Target, a DinB-like domain-containing protein: MNLLQASLTGGAAFREVDALLGDLTYDEARHPAVPHTLAELIAHLRVTTRASLDLVTGQAQEWPDDLDVWPAPPATEAEFDALLTDLRLMLAEASALARDPSSRARDVLTDLAVHNAYHWGQVALLRRQAGTEFEEVFE

Starting minibinder: SKRDELIEELLEEQDEFHQEVLAAIKALRDSDDGGEGRANASFKLIQEMFKFFFEKIEEYDDAILQQ

Backbone model:
């Protein structure tokens, strides 16, 4: 596994990224949060990861001008579970494409890794916020 | 709440660092002629992002344990 692959799947913090997603439930994901719910972030990451992969594979030649990068979050647990499964499969695809990328693919996948790393930080903190029933007891 | 205020502060710190990384990535692409040097520097920045972000999570966990 090279450094770009590790950055996409959490190789430098590999277990931390899998832990962030592996047990994330819909109840956590729909918990009210600012700036975004976890469900909104997962939907955002799926859309932006898909768009990046399309650039790498040549299915798109440039970033779509009118892409809705903040789509409506899933309305049901089944929709959220499917969304999360899709994202995890797309991250595996990104890692596979990062094995021996062209120069252009390397730049696209580097931008993806930076974007996703930022949102993993948000996910980790927002999961802390969602995971407690006793927010008021700390006042 | 105090938890909400702490989370918001830590999210802001992560966002500020993210902006620094984006600027550094752009500078690498603007000044580098491409190749392995740019790739390695970019990966180091991503590793520093993960380190910074998980340190902020640890700060939250430590603050909560003091209660």

All structures and effects described here are computed predictions, and none has been confirmed by experiment.

## Mutant 1: Y60F

Problem: Y60, on the binder's second helix, rests against target R128. What happens when Y60F removes its hydroxyl?

Solution: The mutant is predicted to bind worse, so the starting design remains the baseline. F60 still meets target R128, and binder R3 gains a hydrogen bond to that residue's backbone. The hydroxyl appears useful, although these contacts do not show why.

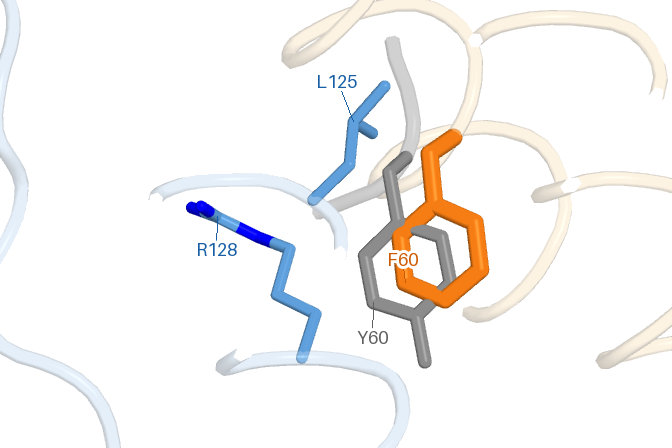
Y60F is shown with target L125 and R128, with the old side chain gray, the new one orange and target residues blue. In every panel, a dashed line is a polar contact in that particular model; some don't hold up in repeat predictions, and the text doesn't count them.

## Mutant 2: K56L

Problem: Binder K56, on helix 2, only grazes target L125. How does the hydrophobic replacement K56L fare?

Solution: The calculation strongly disfavors it, and K56 stays. L56 makes no lasting target contact. Despite gains elsewhere, binder R3 loses its packing with target T132, binder M49 leaves target V114, and binder R29 loses its hydrogen bond to the backbone of target D107. The damage may therefore be indirect.

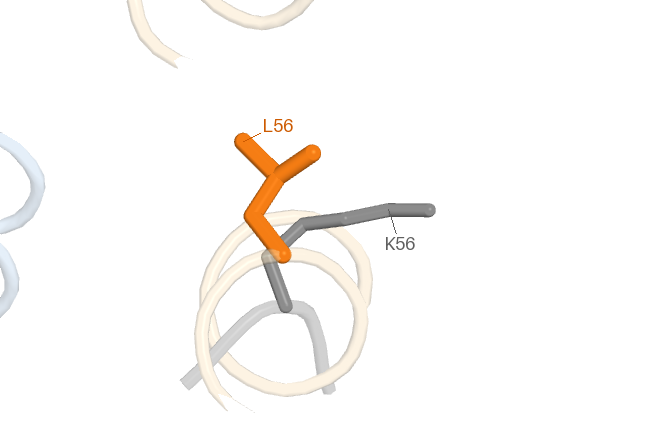
K56L is shown, with no target residue near enough to be drawn.

## Mutant 3: R38E

Problem: On helix 2, binder R38 forms a salt bridge with target D107. What follows from the charge reversal R38E?

Solution: The mutation is predicted to be deleterious and is dropped. E38 puts a negative charge beside target D107, probably turning attraction into repulsion.

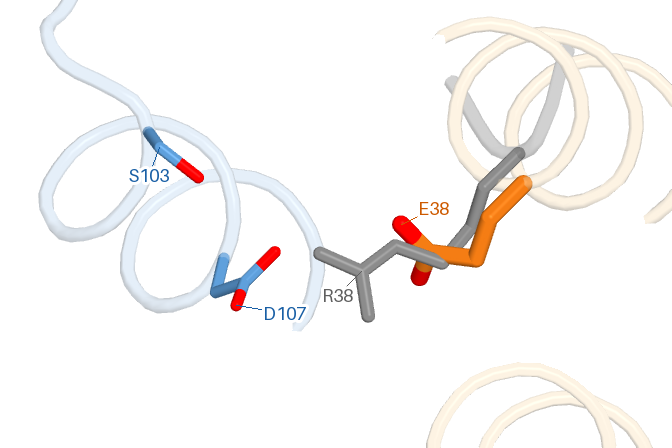
R38E appears with target S103 and D107.

## Mutant 4: R29I

Problem: Binder R29, on helix 1, forms salt bridges with target D107 and D111. It also lies against D107 and hydrogen-bonds to its backbone. What does R29I do?

Solution: It is predicted to be severely damaging, so R29 stays. The binder cannot be placed reliably on the target, leaving no new contacts to interpret. Isoleucine has neither a charge nor a side-chain hydrogen-bond donor, and presumably cannot anchor the helix to this acidic patch.

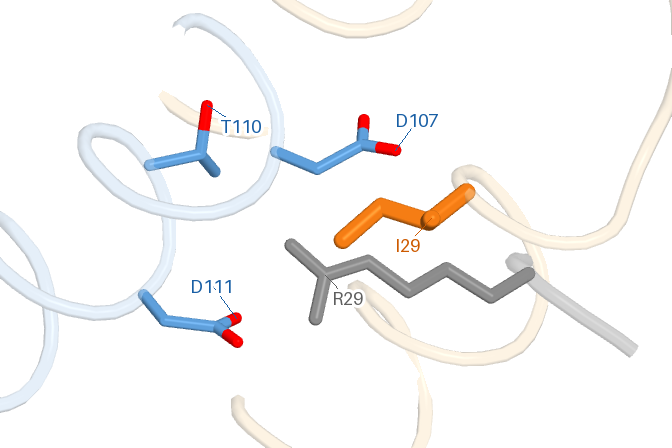
R29I is drawn with target D107, T110 and D111.

## Mutant 5: F53N

Problem: The ring of binder F53, on helix 2, covers target A117, Y118 and G121. How does the smaller, polar side chain of F53N compare?

Solution: This mutant is predicted to bind more tightly and becomes the baseline. N53 keeps contact with target G121 and hydrogen-bonds to the backbone of target A117. Alanine and glycine leave a helix's backbone relatively accessible, which may let a short amide fit better than a bulky ring.

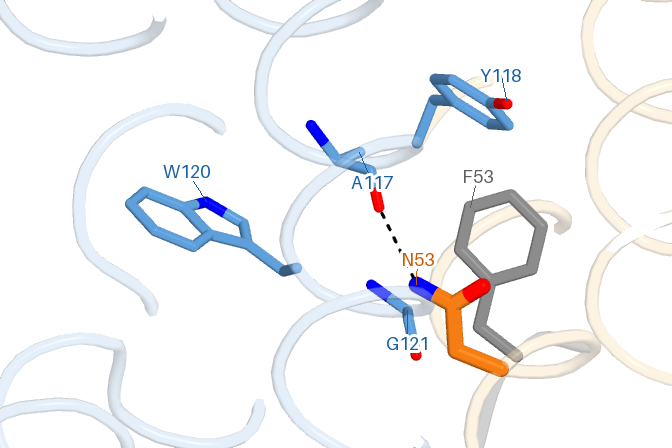
F53N is shown beside target A117, Y118, W120 and G121.

## Mutant 6: G35D

Problem: Binder G35, early in helix 2, has only marginal contact with target R106. What is the effect of G35D?

Solution: Predicted to be beneficial, G35D joins the baseline. D35 has no persistent target partner, but binder Q14 gains a hydrogen bond to the backbone of target G121, and binder F43 and F50 reach target A6 and G10, respectively. Some packing against target F14 disappears, as does the salt bridge from binder R38 to target D107. Aspartate often stabilizes the start of a helix, so it may help by changing how the binder sits.

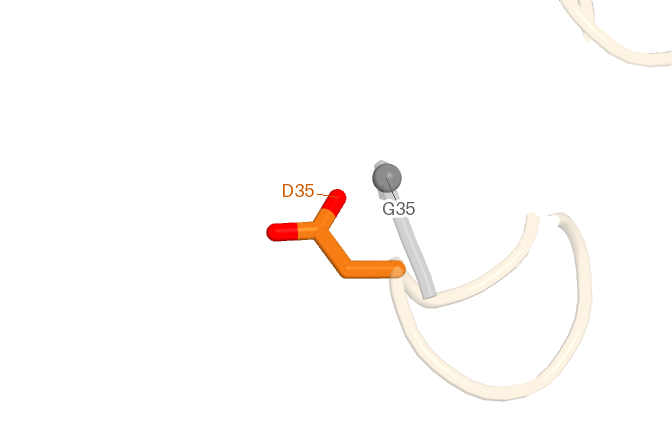
G35D appears without target residues, none being close enough to draw.

## Mutant 7: I7V+D33L

Problem: Binder I7, on helix 1, touches target L125 and Q129, while binder D33 sits in a loop with no regular target contact. How does I7V+D33L perform?

Solution: The calculation favors the pair, and both mutations enter the baseline. V7 keeps the same partners, and L33 does not engage the target. Binder R3 gains packing along target Q129, T132 and E133, while helix 2 sheds some contacts. Helix 1 may be better seated, but neither mutation can be credited alone.

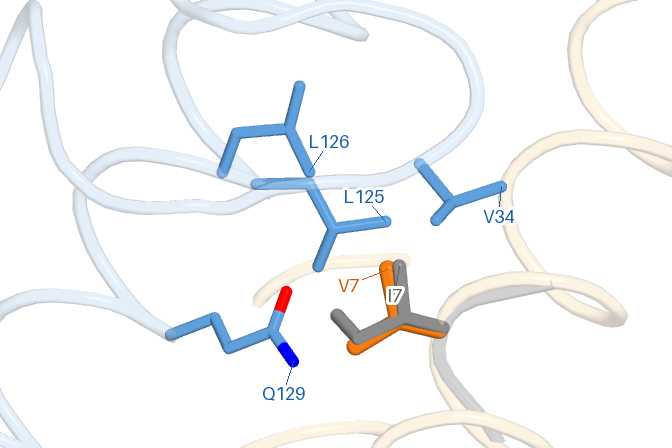
I7V is shown with target V34, L125, L126 and Q129.

## Mutant 8: Q14M

Problem: On helix 1, binder Q14 touches target G121 and hydrogen-bonds to its backbone. What does the nonpolar substitution Q14M change?

Solution: It is predicted to be neutral, and the baseline keeps Q14. M14 lies against target G121 and L125, so added hydrophobic contact may offset the lost hydrogen bond.

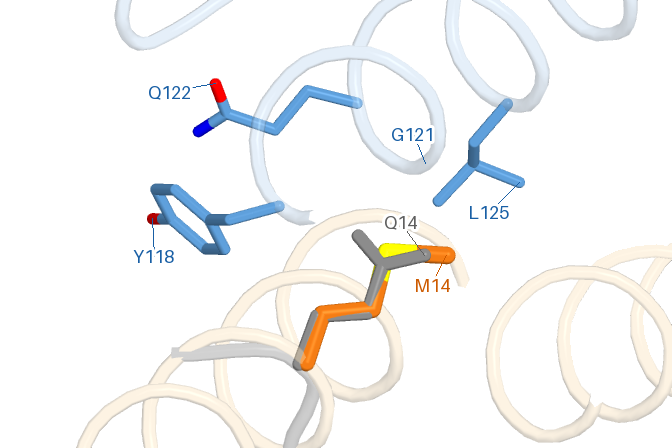
Q14M appears with target Y118, G121, Q122 and L125.

## Mutant 9: Q47M

Problem: Binder Q47, on helix 2, just brushes target A12. How does Q47M fare?

Solution: The mutant is predicted to bind about as well as the baseline and is not adopted. M47 settles against target G10, but this contact seems to add little.

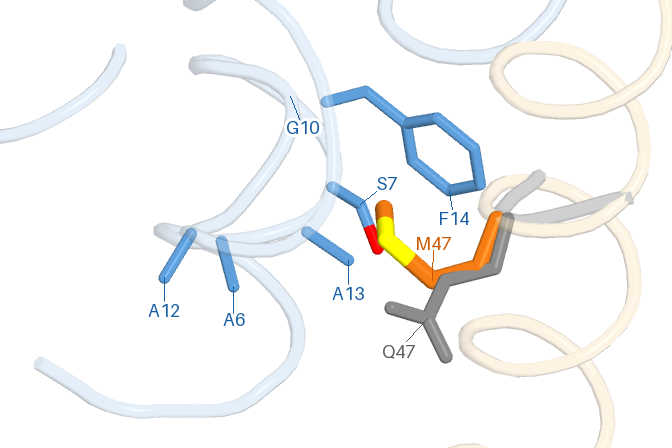
Q47M is drawn among target residues including G10, A12 and F14.

## Mutant 10: Y60Q

Problem: In the current baseline, binder Y60 lies against target L125, R128 and Q129 and hydrogen-bonds to target T132. What happens with Y60Q?

Solution: The mutant is predicted to bind much more weakly, so Y60 stays. Q60 still touches target L125 and R128 and bonds to the L125 backbone, but loses Q129 and T132. Binder R3 also loses target Q129 and E133. Together with Y60F, this suggests that the site needs both tyrosine's ring and its hydroxyl.

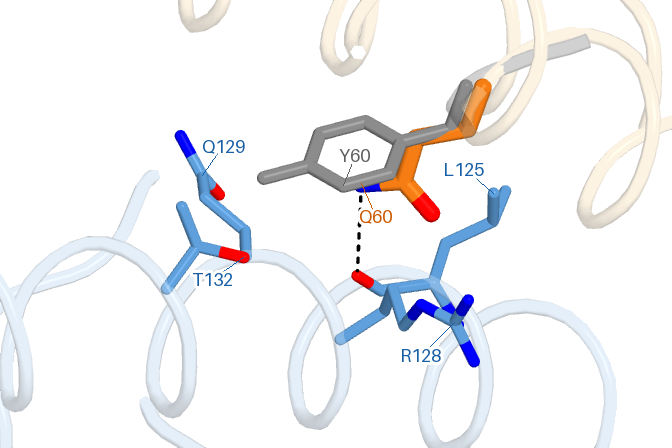
Y60Q is shown with target L125, R128, Q129 and T132.

## Mutant 11: F43L+I46L

Problem: On helix 2, binder F43 contacts target L3 and A6, and binder I46 contacts target S7, A113 and V114. What does F43L+I46L do?

Solution: The pair is predicted to be highly deleterious and is discarded. L43 meets target L3 and L4, while L46 keeps the partners of I46. Farther away, binder R3 loses its salt bridge to target E133, and binder Q14 its hydrogen bond to target G121. Altered side-chain shapes may shift the binder, though the two mutations' effects cannot be separated.

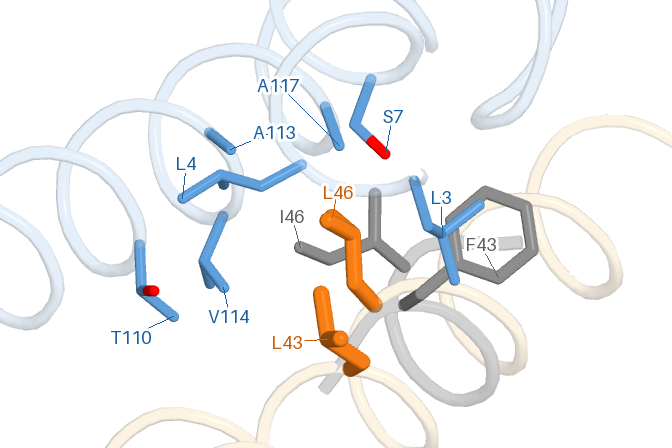
F43L+I46L appears with target residues including L3, L4, S7, A113 and V114.

## Mutant 12: F43A

Problem: F43A removes the binder ring that touches target L3 and A6. What is the result?

Solution: The mutation is predicted to be tolerated, with no clear gain, and the baseline is unchanged. A43 still reaches target L3, and binder D35 gains a hydrogen bond to target S103. The ring seems dispensable. That casts suspicion on I46L in the previous mutant, although leucine at position 43 could be harmful in its own way.

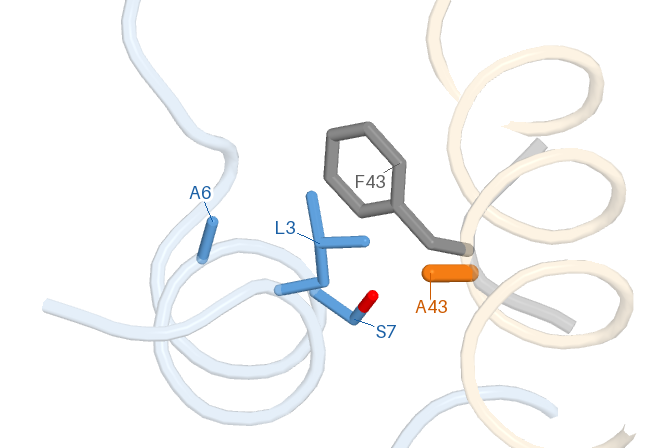
F43A is drawn with target L3, A6 and S7.

## Mutant 13: R3F

Problem: Binder R3, on helix 1, runs along target Q129, T132 and E133 and forms salt bridges with target E133 and E136. How does R3F compare?

Solution: The calculation neither favors nor disfavors it, and R3 is retained. F3 rests on target T132, E133 and E136. Binder S1 now hydrogen-bonds to target E133, and binder K2 pairs with target E136, which may compensate for the missing arginine.

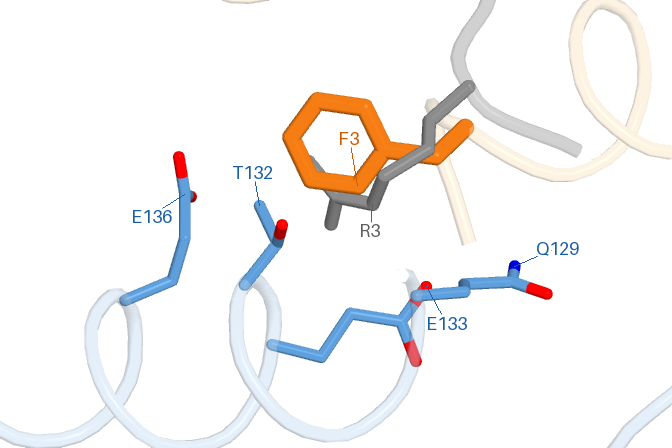
R3F is shown with target Q129, T132, E133 and E136.

## Mutant 14: F50I

Problem: Binder F50, on helix 2, nestles against target G10, A117 and W120. What follows from F50I?

Solution: The mutant is predicted to bind worse and is set aside. I50 touches target F14 and A117 but no longer G10 or W120, and binder R3 and Y60 lose contacts with target T132. A broad ring probably spans this surface better than a short, branched side chain.

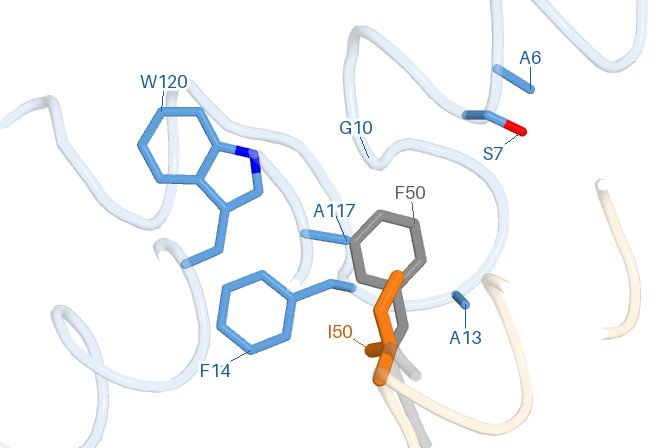
F50I appears among target residues including G10, F14, A117 and W120.

## Mutant 15: A39S

Problem: Binder A39, on helix 2, lightly touches target L3 and R106. What does adding a hydroxyl through A39S do?

Solution: The predicted effect is neutral, so A39 remains. S39 hydrogen-bonds to target R106, but this may merely replace bonds that both groups would make with water.

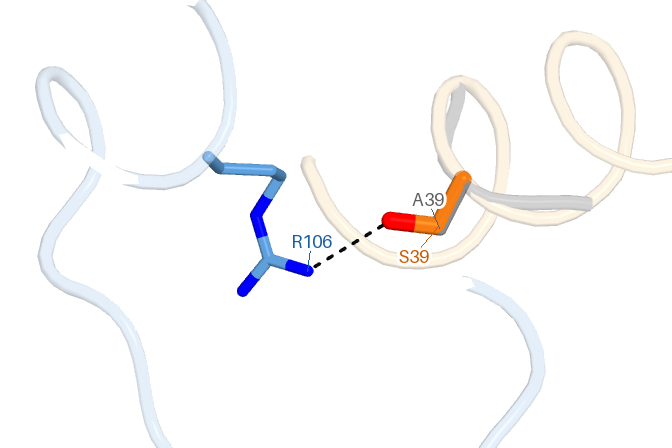
A39S is drawn beside target R106.

## Mutant 16: D15E

Problem: Binder D15, on helix 1, sits against target Y118. How does the longer acid of D15E fare?

Solution: Predicted binding is essentially unchanged, and D15 stays. E15 keeps the contact and adds a hydrogen bond to target Y118, while binder R3 loses its packing with target T132. The gain and loss may cancel.

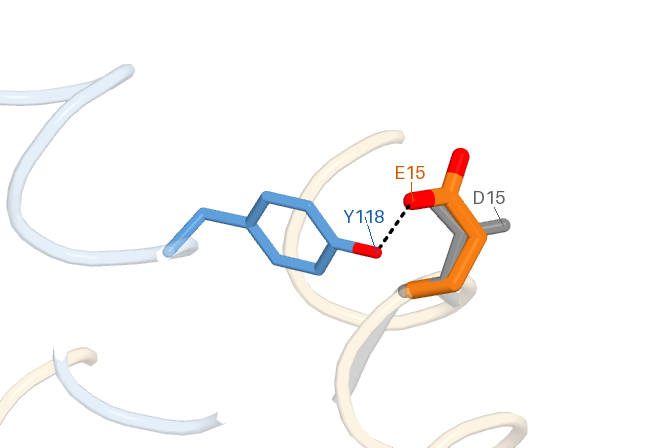
D15E is shown with target Y118.

## What the predictions favor

The best design carries I7V+D33L+G35D+F53N and is predicted to bind far better than the start.

Final sequence: SKRDELVEELLEEQDEFHQEVLAAIKALRDSDLGDEGRANASFKLIQEMFKFNFEKIEEYDDAILQQ

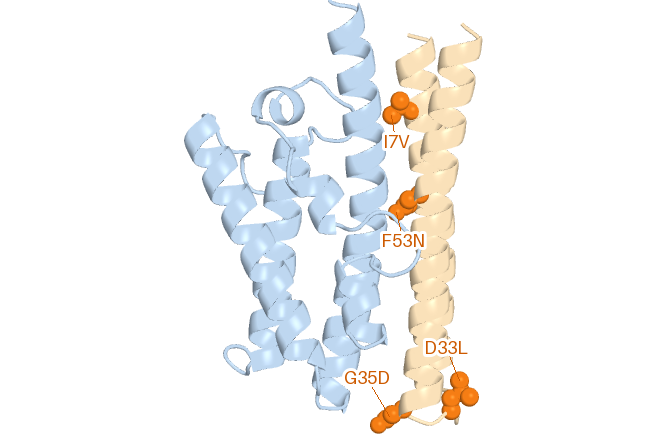
The final complex shows the target in pale blue and the binder in pale orange, with side chains that differ from the start as orange spheres.

The predictions favor two binder helices lying along the target helix that runs through D107 and T132. At one end, binder R29 supplies a positive charge for target D107 and D111. At the other, binder Y60 offers a ring to target L125, R128 and Q129 and a hydroxyl to target T132. Between them, the calculation prefers aromatic F50 on the binder against target W120, and a small amide, binder N53, at the backbone of target A117. Hydrophobic binder residues, including V7, L11, I25, I46 and M49, cover target L125 and V114. Aspartate at binder position 35 is also favored, apparently indirectly.

Binder positions 3, 14, 15, 39, 43 and 47 tolerate the single mutations tried, and an extra hydrogen bond does not guarantee better predicted binding. The binder changes to avoid, by these predictions, are isoleucine at 29 or 50, an acid at 38, leucine at 56, the paired leucines at 43 and 46, and loss of either the ring or the hydroxyl of Y60.